# Tuning an antibody Fv against isopentenyl-diphosphate delta-isomerase

The target is a bacterial isopentenyl-diphosphate delta-isomerase, which interconverts the five-carbon building blocks of isoprenoids. The site combines strands bearing aromatic and aliphatic side chains, an acid-rich helical stretch, and loops near the N-terminus.

Target sequence: MEKVVLVNSQDEVLGQMEKMQAHENGLLHRAFSVFLFNKQGEMLLQKRAGEKYHSPNQWTNACCSHPRLGESYPDAAKRRIKEELGIDCDLTEKFHFIYKADVGDGLWEHELDYVFTGDFDGDFNLNPDEVSEIRYISLADLQKEIAENPDHFTEWFKIILDEYLSQLK

Starting Fv: VH: QVQLQQSGAELVKPGASVKLSCKASGYIFTIYFIYWVKQRPGQGLEWIGEIYPKHGNTNFNEKFKSKATLTVDKSSSTAYMQLSSLTSEDSAVYYCTRYSQKWYWGQGTLVTVSA VL: DIQMTQSPASLSVSVGETVTITCRASENVYNYVAWYQQKQGKSPQLLVYAADNLEDGVPSRFSGSGSGTQYSLKINSLQSEDFGSYYCQHNGGFLPTFGGGTKLEIK

Structure prediction before any mutation:
């Protein structure tokens, strides 16, 4: 069973909890988000697979997931882009923030989220249990799509673009 | 700039109901919880409840479950709280707040319940 | 539901004195505790988050401490602008809760 690392807002470890239990109780835990860009400056999106425990079939940034206990954020980010997208690329930590969202079906996101960026133009090997589709999109077209169909996009992705877009540079 | 603009002061009679509004601007309304807080004169802050505008899902402080009803209008980016069966104990300033890493507060709405 | 029991309800003290305000949680709250200052007629302002971290711009005479179920806000060498009301808040779960508040008055 997958566990998440419970933390206070200063990223001090308080313990571990089963992922579902943490989300059912809205407890603050470690997370990371990866944003990838091609040489044209377009952002890579993934569409979450239909089998995901929340936010199935929604578009989001390249990867988001949880570090394991004792795993550094950079190592966790590189591990998950390999597992979900079949890729390896250099990542740069840009910022972190805390958010809370209702993702439906009795589940809540309450995460200390470390945000990474990287450049990637290569080939993918998607894990179909995690990711159903990918695409690149310009920021202008992305903002238009979110305004027109906000329910097609994950809550955390919209929060990042709403409050933290300038920090992705 | 995140702003929460609350409706004006209310003078109401015991037993009546009142509906307070909180208009949000400067951010995407649907993806942040809106919370409501009560403060009686010279007294502390009490959380009433919360609503997530995307789904309309609510959670309440047990004390307020039968007193308050929370709704939203997504098209106008406005949250509402209806207080029912008013008594003098309901005379207070009511705040709406938004959470994202920190709390953003509205200016408060004074409700006075007077016979 | 988590309850926060704050004490004292009021204090009457002089400028230059040191004040400690306490807050007891009904169960372990894992340092998900914030402290706020409220001036009359204004909304609350954040002083301390995550039990012991000072918000940017808050004077160093303020400090927070605690763990488990017991938390404190300390104000060293009170200034005239520090009079007002103070609240602890638990914010680690679904619905945040406030302590009953402490009114800090000039003696």
């Amino acid at each position: 069973m997958e566990k998440v690392v419970l933390v206070n807002s200063q990223d001090e470890v308080l313990g571990q909890m089963e992922k579902m239990q943490a989300h059912e109780n809205g407890l603050l835990h470690r997370a990371f988000s990866v944003f990838l860009f091609n040489k044209q400056g377009e952002m890579l999106l993934q569409k979450r697979a239909g089998e995901k425990y929340h936010s199935p079939n929604q578009w989001t940034n390249a990867c988001c997931s949880h570090p394991r206990l004792g795993e550094s954020y950079p190592d966790a980010a590189k591990r998950r882009i390999k597992e979900e997208l079949g890729i390896d690329c250099d990542l740069t930590e840009k910022f972190h923030f805390i958010y809370k969202a209702d993702v439906g079906d009795g589940l809540w996101e309450h995460e200390l989220d470390y945000v990474f960026t990287g450049d990637f133009d290569g080939d993918f090997n998607l894990n179909p249990d995690e990711v159903s589709e990918i695409r690149y999109i310009s920021l202008a077209d992305l903002q238009k799509e979110i305004a027109e169909n906000p329910d097609h996009f994950t809550e955390w992705f919209k929060i990042i673009l709403d409050e933290y877009l300038s920090q992705l540079k | 700039q995140v702003q929460l603009q609350q409706s004006g002061a209310e003078l109401v009679k015991p037993g009546a109901s009142v509906k307070l509004s909180c208009k949000a601007s400067g951010y995407i309304f649907t993806i942040y919880f809106i919370y409501w807080v009560k403060q009686r004169p010279g007294q502390g802050l009490e959380w009433i409840g919360e609503i997530y505008p995307k789904h309309g899902n609510t959670n309440f402080n047990e004390k307020f479950k039968s007193k308050a009803t929370l709704t939203v209008d997504k098209s106008s980016s406005t949250a509402y709280m209806q207080l029912s069966s008013l008594t003098s104990e309901d005379s207070a300033v009511y705040y709406c707040t938004r959470y994202s890493q920190k709390w953003y507060w509205g200016q408060g709405t004074l409700v006075t319940v007077s016979a | 539901d988590i309850q926060m029991t704050q004490s004292p309800a009021s204090l009457s003290v002089s400028v230059g004195e040191t004040v400690t305000i306490t807050c007891r949680a009904s169960e372990n709250v894992y340092n998900y505790v914030a402290w706020y200052q409220q001036k009359q007629g204004k909304s609350p302002q954040l002083l301390v988050y995550a039990a012991d971290n000072l918000e940017d711009g808050v004077p160093s005479r303020f400090s927070g401490s605690g763990s488990g179920t017991q938390y404190s806000l300390k104000i060293n060498s009170l200034q005239s602008e520090d009079f007002g009301s103070y609240y602890c808040q638990h914010n680690g779960g679904f619905l945040p809760t406030f302590g009953g508040g402490t009114k800090l008055e000039i003696k």

All structures and binding changes here are computed predictions, not laboratory measurements. Numbering is sequential along each chain, with no antibody scheme. Antibody residues are marked heavy or light, and unmarked residues belong to the target. Each trial modifies the incumbent, the best design so far, and is compared with it.

## Light CDR2 and the heavy-chain contacts along the helical stretch

Trial 1, light A50L, is predicted to bind worse. The alanine only grazes S9 and Q10. Leucine may be too bulky beside this polar loop, but the variant has no reliable modelled pose to confirm that.

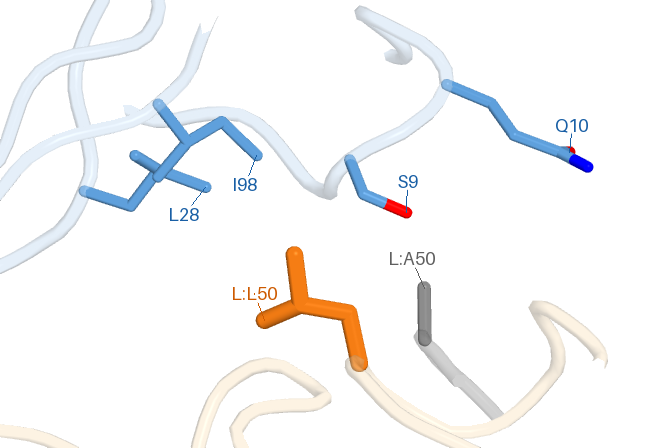
Light A50L, with the old side chain in gray, the new one in orange, and target S9, Q10, L28 and I98 in blue. Throughout, dashed lines are the polar contacts of just the one model drawn; a bond that most other predictions lack is treated as absent in the text.

In trial 2, heavy I28K is predicted to destabilize the complex severely. The isoleucine rests against D162. A lysine might seem a natural partner for that acid, but its placement is uncertain, and nearby opposite charge does not guarantee a gain.

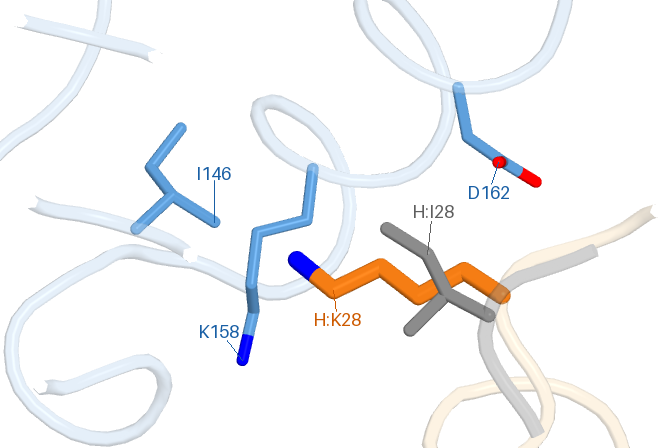
Heavy I28K laid onto the earlier design's pose, with target I146, K158 and D162.

Trial 3 combines heavy I31T/Y52F and is predicted to be deleterious. Heavy I31 lies against K158 and I159, while heavy Y52 contacts A101 and D102 and hydrogen-bonds to E155. The new contacts are unresolved. Threonine is less hydrophobic and phenylalanine lacks the hydroxyl, so either swap could be responsible.

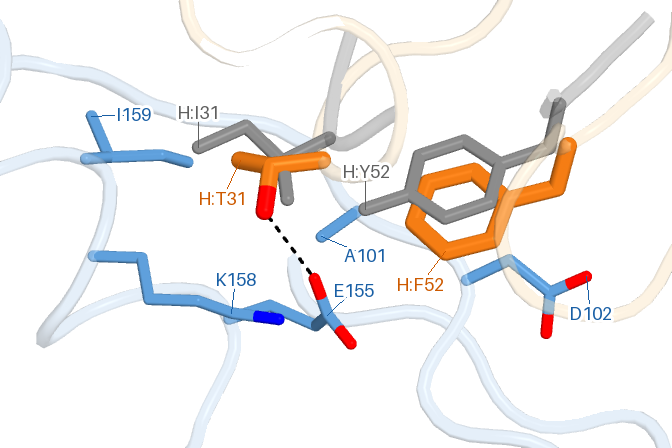
Heavy I31T/Y52F with target A101, D102, E155, K158 and I159.

## Heavy CDR1 and the loops facing the strands

Trial 4 pairs heavy I28N with light G92N, and the predicted binding is worse. Asparagine replaces the nonpolar side chain against D162, and another replaces a glycine that skims G26 and H110. Lost packing or reduced loop freedom could matter, though no dependable pose emerges.

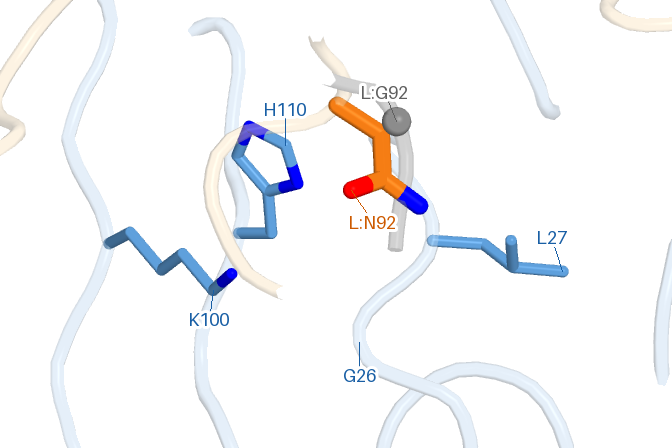
Light G92N laid onto the earlier design's pose, with target G26, L27, K100 and H110.

Trial 5, heavy F33R/S100T with light Y49L, is predicted to be highly damaging. Heavy F33 sits against K100, A101 and W108, heavy S100 hydrogen-bonds to E163, and light Y49 has no consistent target contact. Trading an aromatic ring for a positive charge beside K100 looks unfavorable, but the variant cannot be placed reliably and the swaps are not separated.

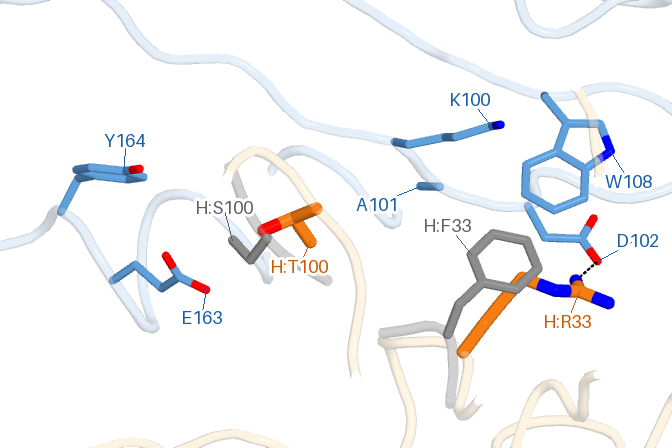
Heavy F33R/S100T with target K100, A101, D102, W108, E163 and Y164.

Heavy T30A, in trial 6, is predicted to be neutral. Threonine only brushes E155 and alanine makes no lasting contact, which suggests there is little to lose here. The starting design remains the incumbent.

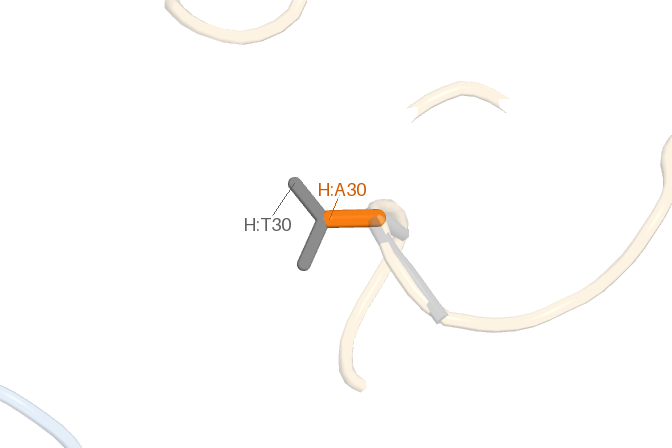
Heavy T30A, with no target residue close enough to be drawn.

## Heavy position 31 and the light-chain loops

Trial 7 makes heavy I31L and light N31Y/F94Y, which together are predicted to destabilize the complex. Originally, heavy I31 meets K158 and I159, light N31 just reaches N8, and light F94 leans on W108. With the new geometry uncertain, the contacts do not explain the loss.

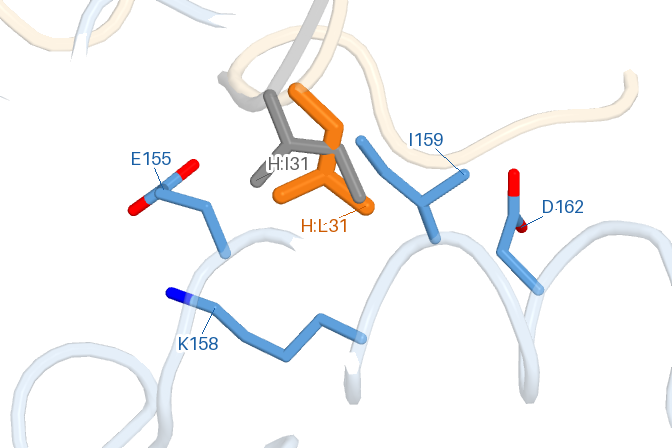
Heavy I31L with target E155, K158, I159 and D162.

Trial 8 makes heavy I31V and light Y32E/F94R, and this variant is predicted to bind better. Valine keeps the packing against K158 and I159. Light E32 loses the tyrosine's hydrogen bond to the V7 backbone, but still touches L28 and adds packing and a hydrogen bond with H110. Light R94 stays against W108, as arginine's flat guanidinium group and long stem allow, and hydrogen-bonds to the E24 backbone.

Elsewhere, heavy I28 gains contact with K158 and a backbone hydrogen bond to D162, and light N31 settles against Q10. Adding polar contacts while preserving packing may explain the gain, though no single swap can be credited. All three carry forward.

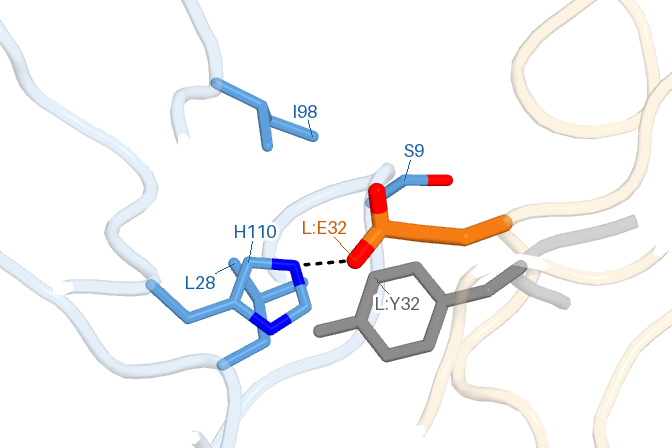
Light Y32E with target S9, L28, I98 and H110, the old binder laid onto the new pose.

In trial 9, light D52N is predicted to be beneficial. Aspartate hardly reaches Q10, whereas asparagine hydrogen-bonds to it. The amide is similar in size but can donate as well as accept, which probably suits a glutamine partner. This swap joins the incumbent.

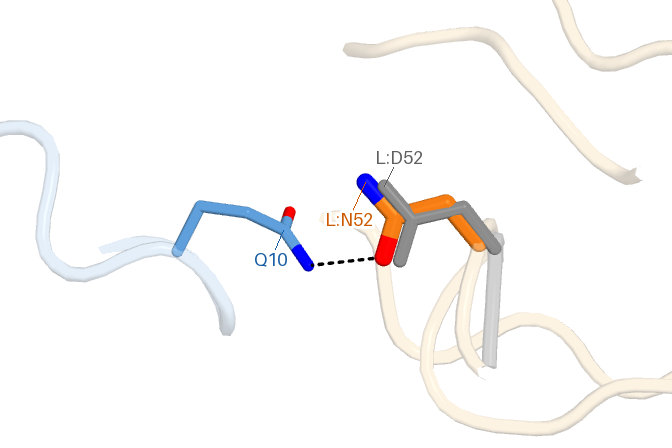
Light D52N with target Q10.

## Heavy-chain loops around D162

Trial 10, heavy Y27R/Y32N/Q101F, is predicted to bind far worse. Heavy R27 trades a faint contact with D162 for a hydrogen bond to the L161 backbone. Heavy F101 keeps contact with F97 and adds packing and backbone pairing with I98, but loses the glutamine's hydrogen bond to Y164.

Heavy Y32 lies against I159 and E163 and hydrogen-bonds to D162 and E163, whereas the shorter asparagine scarcely reaches the surface. Light N31 gains contact with S9, but heavy F33 leaves K100, and the backbone hydrogen bonds from heavy I28 to D162 and light N91 to K100 disappear. Losing heavy Y32 is a plausible cause, although it is not isolated.

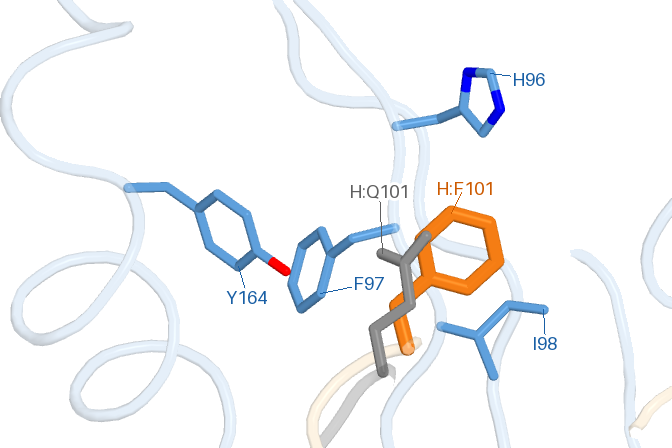
Heavy Q101F with target H96, F97, I98 and Y164.

For trial 11, heavy I28R/E50Q, the predicted effect is deleterious. Arginine keeps the packing with K158 and D162 and forms a salt bridge to D162. However, that acid loses its hydrogen bonds to the heavy 28 backbone and heavy Y32, and light Y30 loses packing with N8. Heavy position 50 only grazes W108 either way. The salt bridge may not repay the disturbance around it.

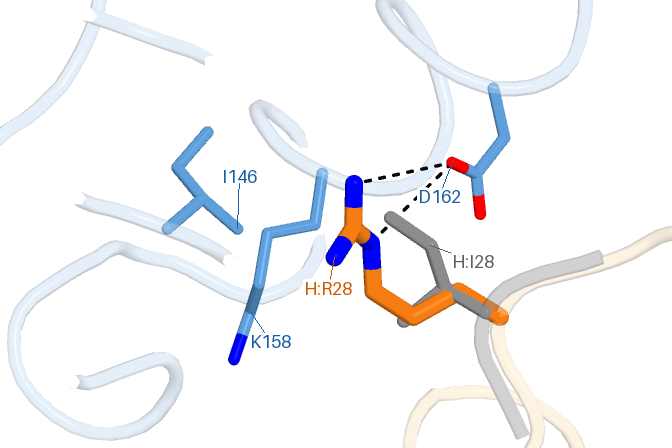
Heavy I28R with target I146, K158 and D162.

Heavy V31Q/Y35Q, in trial 12, is predicted to destabilize the complex greatly. Valine fits against K158 and I159, while the tyrosine is at the fringe of K100. No trustworthy pose results. Threonine, leucine and glutamine at heavy 31 all appear in losing variants, suggesting a preference for nonpolar, beta-branched side chains, though each comes with other swaps.

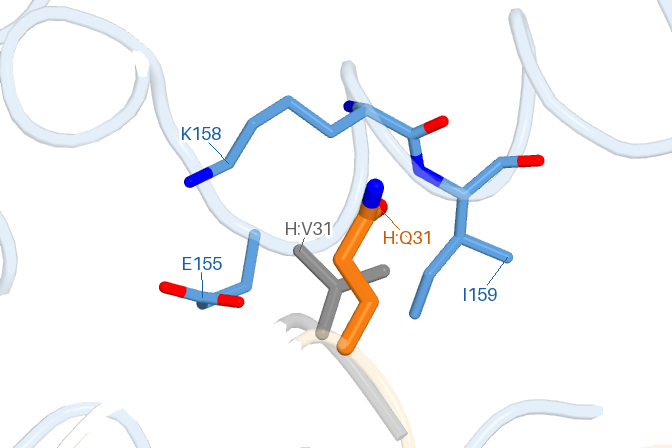
Heavy V31Q with target E155, K158 and I159.

## Heavy CDR3 between strand and helix

Trial 13 joins heavy S100L with light N91D and is predicted to be advantageous. The serine's hydrogen bond to E163 gives way to leucine packing against F97, Y99, I159, E163 and Y164, a largely hydrophobic patch. Light D91 loses the asparagine's packing and hydrogen bonds with K100, retaining only a glancing contact despite its complementary charge.

Heavy Y99 gains packing with I98, heavy Q101 pairs with the I98 backbone, and light Y30 adds a backbone hydrogen bond to N8. Packing is lost between heavy I28 and K158, heavy Y32 and E163, and heavy Q101 and F97. Covering the hydrophobic patch is a plausible source of the gain, but neither swap is tested alone. Both carry forward.

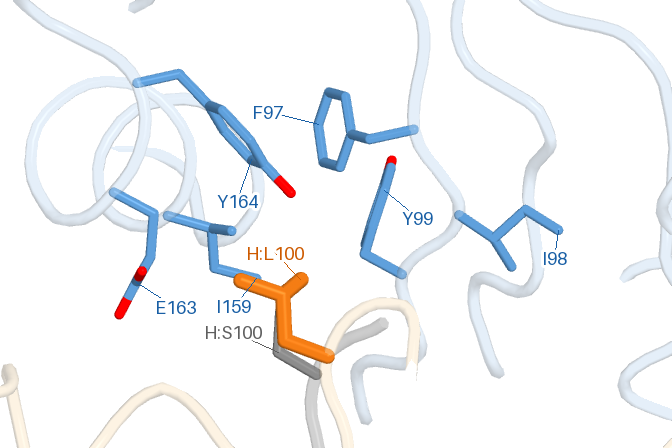
Heavy S100L with target F97, I98, Y99, I159, E163 and Y164.

Trial 14, heavy Y35Q/Y52I/Q101V, is predicted to be very damaging. In the incumbent, heavy Y35 skims K100, heavy Y52 contacts A101, D102 and E155, and heavy Q101 hydrogen-bonds to the I98 backbone. Isoleucine cannot reproduce the tyrosine's hydrogen bond to E155, and valine lacks glutamine's amide. The pose is uncertain, and heavy Y35Q also features in trial 12, so all three swaps remain suspects.

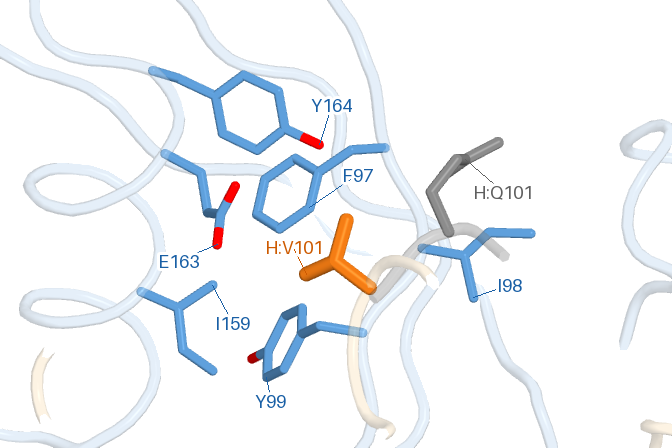
Heavy Q101V with target F97, I98, Y99, I159, E163 and Y164.

## The whole interface

The best design comes from trial 13 and carries heavy I31V/S100L and light Y32E/D52N/N91D/F94R. It is predicted to bind far better than the start, with a confidently modelled interface.

Final Fv: VH: QVQLQQSGAELVKPGASVKLSCKASGYIFTVYFIYWVKQRPGQGLEWIGEIYPKHGNTNFNEKFKSKATLTVDKSSSTAYMQLSSLTSEDSAVYYCTRYLQKWYWGQGTLVTVSA VL: DIQMTQSPASLSVSVGETVTITCRASENVYNEVAWYQQKQGKSPQLLVYAANNLEDGVPSRFSGSGSGTQYSLKINSLQSEDFGSYYCQHDGGRLPTFGGGTKLEIK

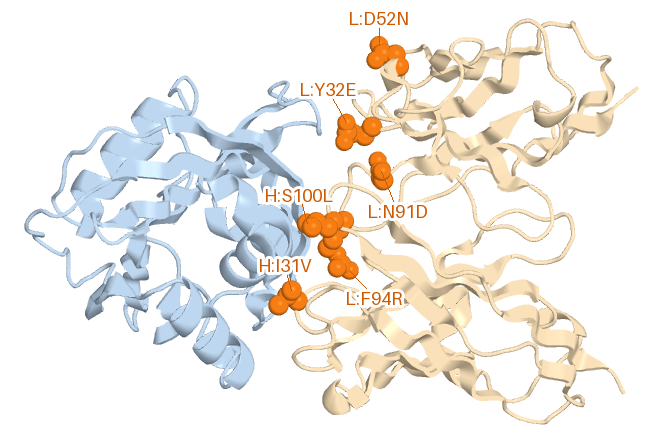
The final complex, with the target pale blue, the binder pale orange, and side chains that differ from the start as orange spheres.

The predictions favor nonpolar packing along the helical stretch: isoleucine at heavy 28, a beta-branched hydrophobe at heavy 31, and leucine at heavy 100 bridging to the strand. They also favor keeping the aromatics, with heavy F33 against K100, A101 and W108, heavy Y32 hydrogen-bonded to D162, and heavy Y52 to E155. Heavy Q101 supplies hydrogen bonding to the I98 backbone. Heavy K54 pairs with E155 and heavy H55 and N57 with D102, though these positions are never varied.

On the light chain, the favored set is a small residue at 50, glutamate at 32, asparagine at 52, and arginine at 94 against W108. Their hydrogen bonds are less certain: in the final model light E32 turns to N8 and S9, and the earlier bonds from light N52 and R94 are no longer evident.

The predictions argue against adding bulk at light 50, replacing the contacting heavy-chain aromatics, or putting a positive charge at heavy 28 merely because an acid is nearby.